Scientist: The target is a protein listed as a cytochrome from Enterobacteriaceae: MTNETKPLTDFDQMMKDLSAENKPVEFGKYTFYVRPMTVAEYNIHTENDDKLSRDEETIFRCTMNKDGSQMFTNIEQVKLLNVQLRRVLIGNIAHLTLYIDPAVFEKK

The starting binder is a nanobody, numbered sequentially along its chain rather than by an antibody scheme: QVQLQESGGGLVQAGGSLKLSCTASGLTDDDYFLGWFRQIARKKREFVASILLTSSSTNYLDSVKGRFIISRDDAKNTLYLQMNSLKPEDTAVYYCAAVDWAFDDDYKGPKAYWGQGTQVTVSS

Where does it sit?

Colleague: On a mostly helical surface. CDR1 and CDR2 meet the target's stretch from Arg87 to Tyr99, while CDR3 also reaches target Lys51, Arg54 and Phe105. Every structure and every effect on binding here is a computational prediction, with nothing measured.

Scientist: The first step changes the binder's Phe33 to Val and Lys108 to Asn. Phe33, in CDR1, rests on target His95 and Leu98, while Lys108, in CDR3, grazes target Thr46. What happens?

Colleague: The variant underperforms badly in silico, with no reliable pose. Valine may be too short to replace the ring against that helix, though the second edit could contribute. The start remains the parent sequence, the best so far, on which each step builds.

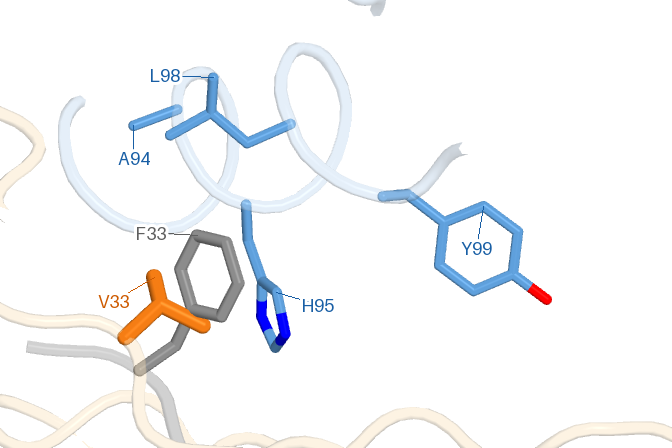
Phe33 to Val near target His95 and Leu98, with the old side chain gray, the new one orange and target residues blue. Throughout, dashed lines are the polar contacts of just the one model drawn; a bond that most other predictions lack is treated as absent in the text.

Scientist: What about Ile51 to Tyr and Leu52 to Tyr in CDR2? Ile51 only brushes target His95, whereas Leu52 lies against target Gly91, Asn92 and His95.

Colleague: The calculation strongly disfavors the pair and cannot place the binder with confidence. Leu52 sits close to the helix, where an aromatic ring may not fit.

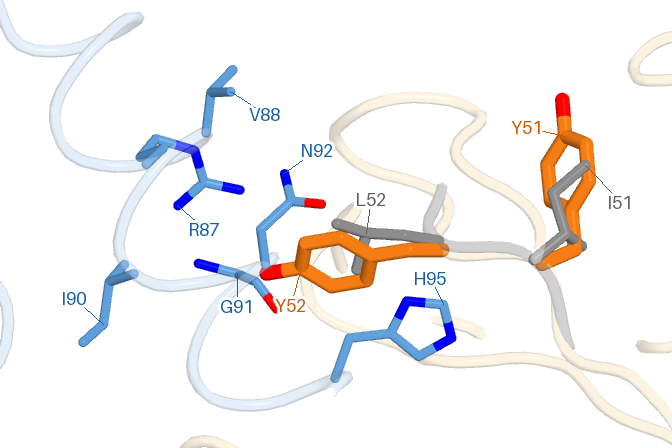
Ile51 to Tyr and Leu52 to Tyr, laid onto the parent's pose near target Gly91, Asn92 and His95.

Scientist: Also in CDR2, Ser57 hydrogen-bonds to target Asn92. Asn59 bonds to target Lys23 and His95 and packs against Tyr99. Suppose we take Ser57 to Ile and Asn59 to Tyr?

Colleague: That brings a large predicted loss and no dependable pose. Two small polar residues become bulky ones, which probably disrupts those hydrogen bonds.

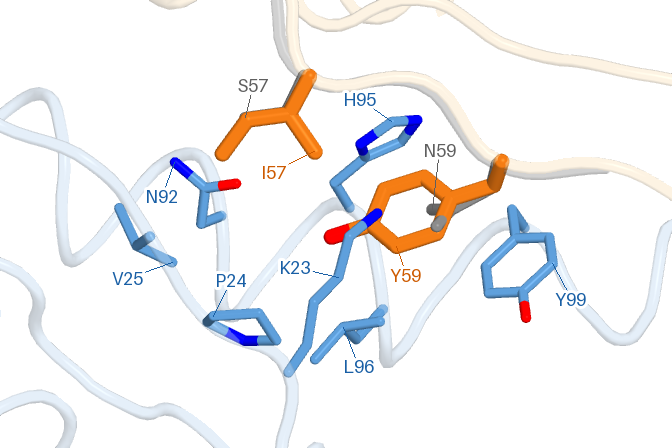
Ser57 to Ile and Asn59 to Tyr, overlaid on the parent's pose beside target Lys23, Asn92, His95 and Tyr99.

Scientist: In CDR3, Val99 touches target Phe105, and Trp101 covers target Ile90, Gly91 and Ala94. How do Val99 to Leu and Trp101 to Phe fare?

Colleague: The modelled interface deteriorates, and the pose becomes uncertain. Both edits preserve hydrophobic character, so shape may matter, but there are no trustworthy contacts to explain the result.

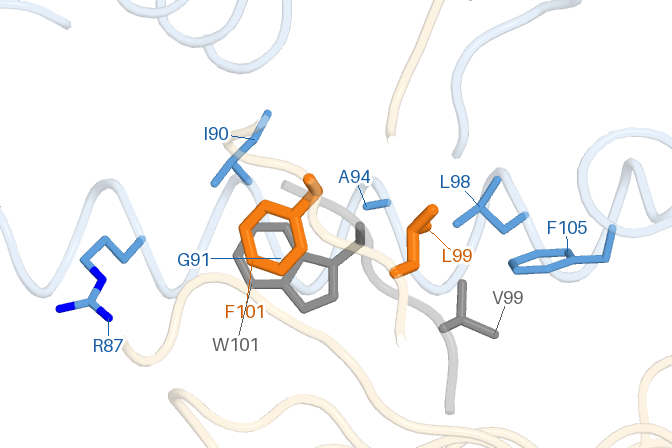
Val99 to Leu and Trp101 to Phe with target Ile90, Gly91, Ala94 and Phe105.

Scientist: Next come Leu52 to Phe, at that Gly91 patch on the target, and Phe103 to Tyr. Phe103, in CDR3, packs against target His45 and Arg54, and its backbone bonds to Arg54.

Colleague: They are heavily disfavored, and no convincing pose emerges. A ring at 52 again accompanies a loss, which suggests crowding, although the added hydroxyl at 103 could also hurt.

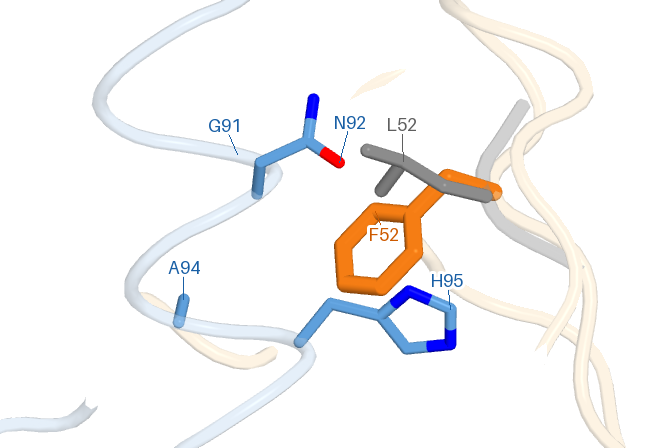
Leu52 to Phe, superposed on the parent's pose near target Gly91, Asn92 and His95.

Scientist: And Ser57 to Leu with Asp104 to Glu? The serine bonds to target Asn92, and the CDR3 aspartate forms a salt bridge with target Lys51.

Colleague: The predicted loss is large, again without a settled pose. Glutamate keeps its charge, whereas leucine's side chain cannot hydrogen-bond, making position 57 the likelier cause.

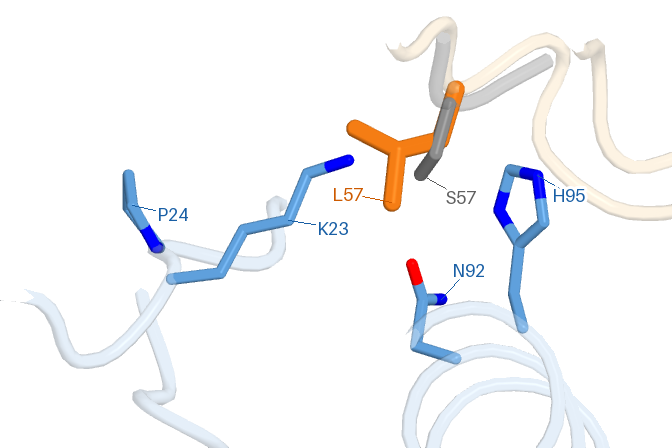
Ser57 to Leu, placed on the parent's pose near target Lys23, Pro24 and Asn92.

Scientist: Thr54 in CDR2 hardly reaches target Arg87, and Val99 meets target Phe105. What of Thr54 to Ile and Val99 to Ile?

Colleague: This variant outperforms the parent sequence in silico and replaces it. Ile54 packs against target Arg87 and Val88, while Ile99 keeps the Phe105 contact. Covering valine and the nonpolar stem of arginine plausibly helps, though either edit could be responsible.

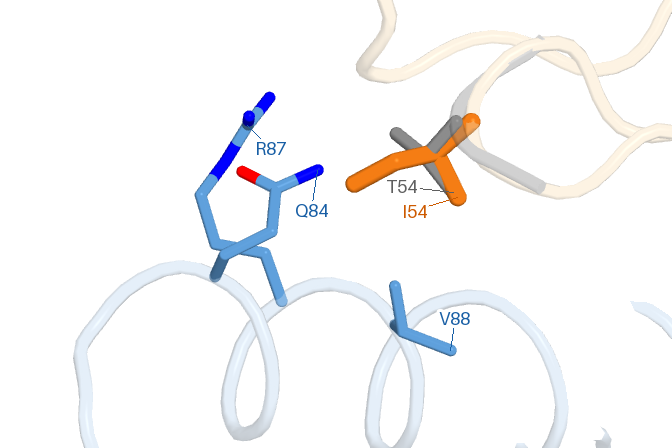
Thr54 to Ile beside target Gln84, Arg87 and Val88.

Scientist: Now Ser50 to Gln and Asn59 to Phe. Both CDR2 residues hydrogen-bond to target His95, and Asn59 also bonds to target Lys23.

Colleague: The modelled interface deteriorates sharply. Gln50 retains the His95 bond, and Phe59 packs on target His95, Leu96 and Tyr99. But both hydrogen bonds from position 59 vanish, as does the binder's Thr58 backbone bond to Lys23. The added packing apparently cannot replace that polar network.

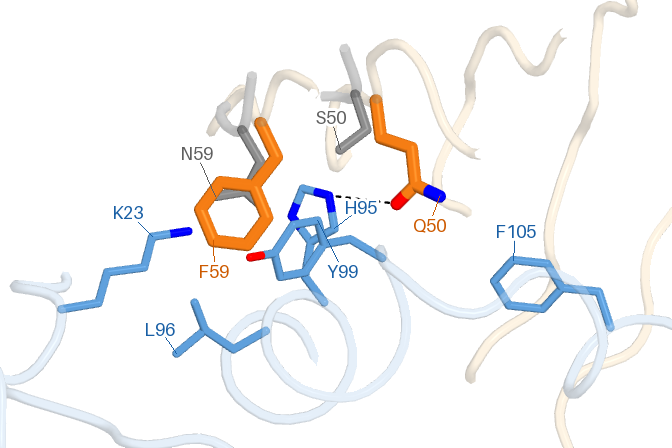
Ser50 to Gln and Asn59 to Phe among target Lys23, His95, Leu96 and Tyr99.

Scientist: How about Phe33 to Tyr and Ser50 to Met? Phe33 now contacts target His95, Leu98 and Phe105, and Ser50 still bonds to His95.

Colleague: The calculation disfavors them by a wide margin and finds no credible pose. A hydroxyl in a largely nonpolar contact may be costly, as may exchanging a small hydrogen-bonding residue for a long, greasy one.

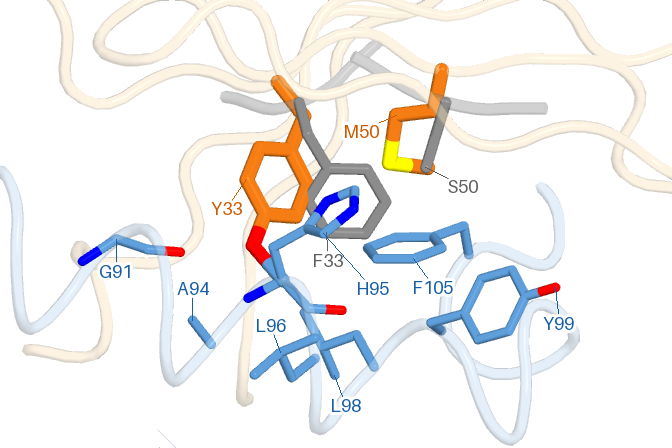
Phe33 to Tyr and Ser50 to Met near target His95, Leu98, Tyr99 and Phe105.

Scientist: Consider Asp31 to Gln and Asp104 to Glu. Asp31, in CDR1, pairs with target Arg87, while Asp104 only skims target Lys51 in this parent sequence.

Colleague: The prediction is essentially unchanged, so neither is kept. Gln31 has no steady contact, and the binder's Ile54 loses its packing, while Glu104 makes a backbone hydrogen bond with Lys51. Gains and losses may cancel.

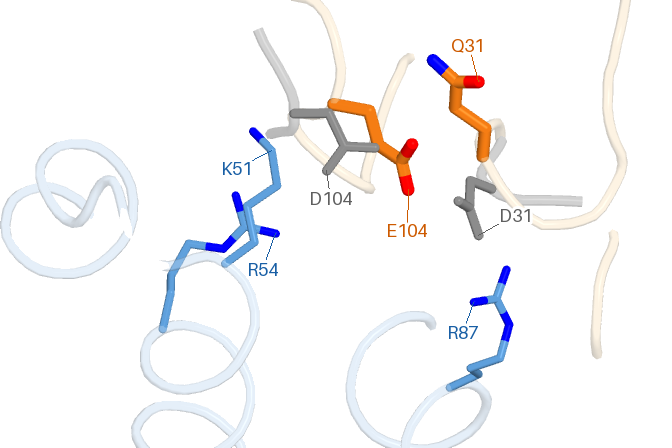
Asp31 to Gln and Asp104 to Glu with target Lys51, Arg54 and Arg87.

Scientist: What if we take Ile54 to Thr and Tyr107 to Asp? Ile54 covers target Arg87 and Val88, and Tyr107, in CDR3, has no consistent target contact.

Colleague: The variant falls far behind in silico. Thr54 only brushes Arg87, and Asp107 just reaches target Lys108. New framework contacts with target Pro102 do not rescue it. Losing the isoleucine's packing is a plausible cause, but the tyrosine might also support its own loop.

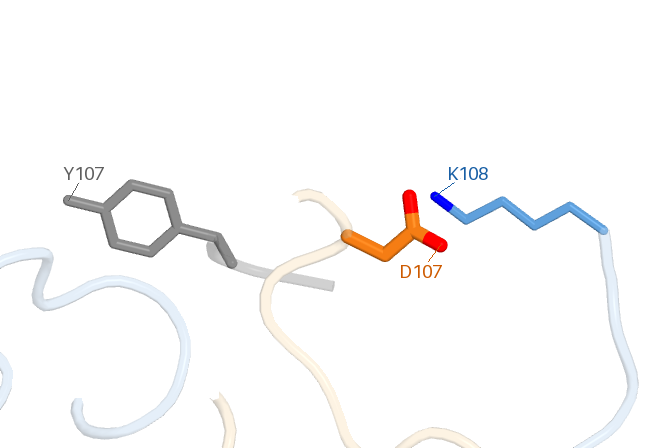
Tyr107 to Asp near target Lys108, with the old binder laid onto the new pose.

Scientist: Then Trp101 to Tyr with Asp104 to Glu? The tryptophan spans target Ile90, Gly91 and Ala94, and the aspartate grazes target Lys51.

Colleague: There is a predicted gain, and both edits enter the parent sequence. Tyr101 keeps Gly91 and Ala94, and Glu104 packs against Lys51. In the framework, Phe47 gains target Ile100 and Trp114 gains target Pro102, although the binder's Asp30 loses its salt bridge to Arg87. A smaller ring and a longer acid may let the binder settle differently.

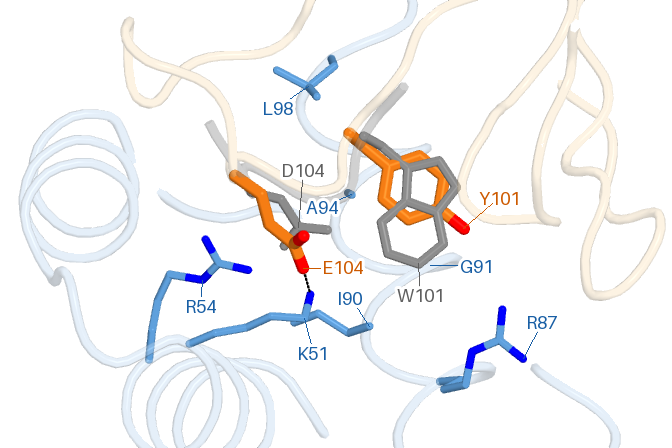
Trp101 to Tyr and Asp104 to Glu with target Lys51, Ile90, Gly91 and Ala94.

Scientist: In CDR3, Lys108 now forms a salt bridge with target Asp49, and Ala112 touches target Phe105. What do Lys108 to Arg and Ala112 to Val do?

Colleague: They underperform in silico. Both contacts survive, but the framework loses its new hold on target Ile100 and Pro102. The larger side chains may nudge it away.

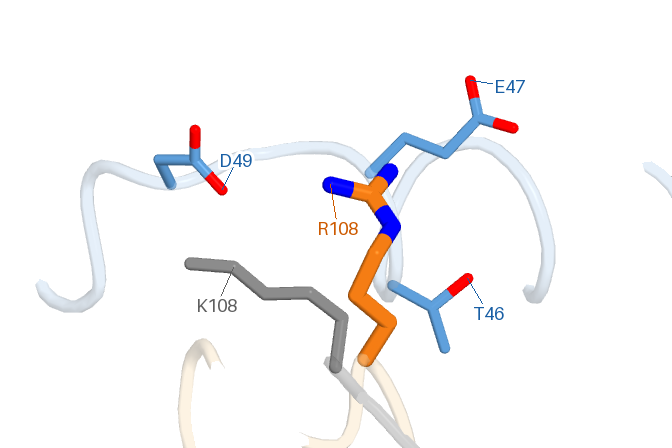
Lys108 to Arg near target Thr46, Glu47 and Asp49.

Scientist: And Ser57 to Asn with Lys111 to Thr? Ser57 bonds to target Asn92, and Lys111, in CDR3, makes glancing contact with target Lys107.

Colleague: The result is a predicted loss. Asn57 touches Asn92 without the hydrogen bond, and Thr111 makes no lasting contact. The binder's Trp114 moves from target Pro102 to Phe105, and its Phe47 leaves target Ile100, suggesting a less favorable seating.

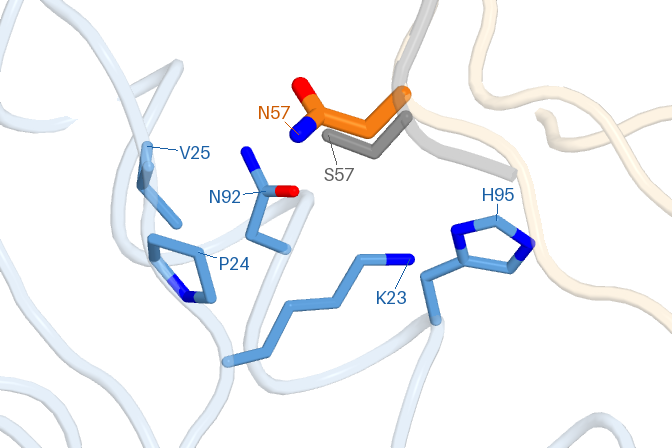
Ser57 to Asn near target Lys23, Pro24, Asn92 and His95.

Scientist: Suppose Ser57 to Asn comes with Ser55 to Asp. Both CDR2 serines hydrogen-bond to target Asn92.

Colleague: The modelled interface improves, making this the parent sequence. Both new residues bond to Asn92, and Asn57 also reaches the backbone of target Pro24, linking a helix and a strand. That link may help, but the previous step suggests that asparagine's value depends on its company.

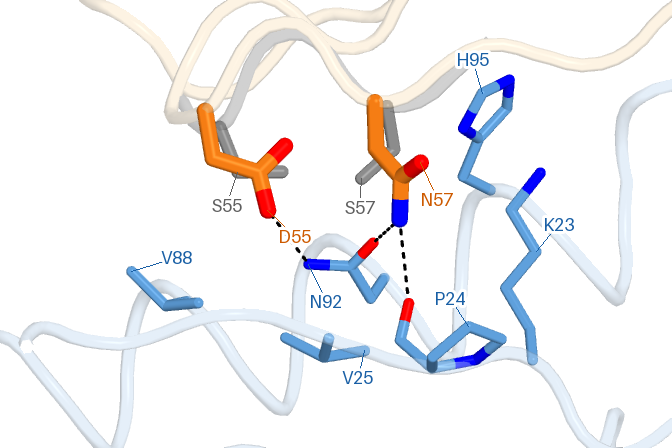
Ser55 to Asp and Ser57 to Asn beside target Pro24, Val88 and Asn92.

Scientist: What about Asn57 to Leu and Tyr101 to Phe? Asn57 holds those bonds to target Pro24 and Asn92, and Tyr101 rests on target Gly91 and Ala94.

Colleague: The calculation strongly disfavors this variant. Leu57 trades both bonds for packing against target Lys23, while Phe101 keeps the tyrosine's contacts. That points toward position 57, consistent with the earlier hydrophobic edits there, though the missing hydroxyl at 101 may matter too.

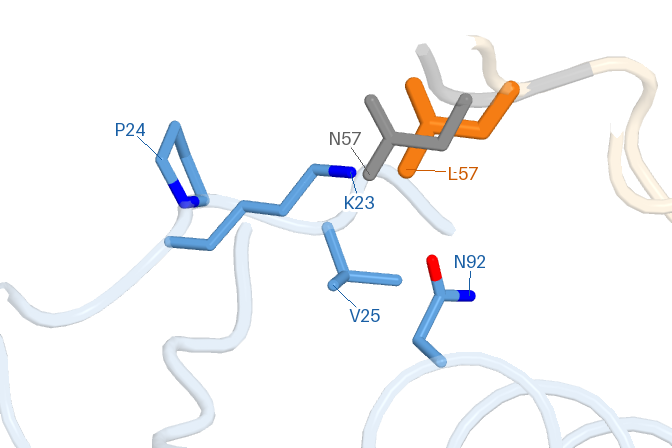
Asn57 to Leu near target Lys23, Pro24, Val25 and Asn92.

Scientist: Which design comes out best overall?

Colleague: The one carrying Thr54 to Ile, Ser55 to Asp, Ser57 to Asn, Val99 to Ile, Trp101 to Tyr and Asp104 to Glu. It far outperforms the start in silico, with a confidently predicted interface: QVQLQESGGGLVQAGGSLKLSCTASGLTDDDYFLGWFRQIARKKREFVASILLIDSNTNYLDSVKGRFIISRDDAKNTLYLQMNSLKPEDTAVYYCAAIDYAFEDDYKGPKAYWGQGTQVTVSS

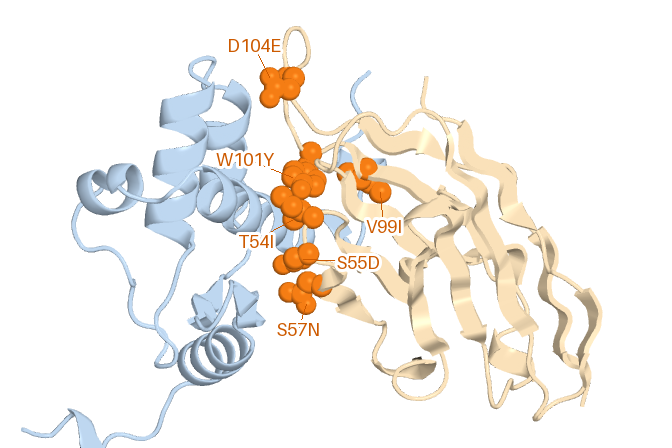
The final complex, with the target pale blue, the binder pale orange and side chains that differ from the start as orange spheres.

Scientist: So what does this target want from a binder?

Colleague: The predictions favor close packing along the target's helix, with Phe33 on His95 and Leu98, Leu52 and Tyr101 around Gly91, and Ile54 on Arg87 and Val88. Beside that, they favor compact polar residues in CDR2: Ser50 and Asn59 for target His95, and Asp55 and Asn57 for target Asn92.

Farther out, the binder's Phe103 lies on target His45 and Arg54, while Ile99 and framework aromatics cover target Tyr99 to Pro102. Charges are matched, with Asp31 and Glu104 facing target Arg87 and Lys51, and Lys108 facing target Glu47 and Asp49.

The calculations argue against rings at binder positions 52 and 59, hydrophobic residues at 57, longer side chains at 50 and replacing Phe33. Since all edits come in pairs, these preferences are inferences rather than isolated effects.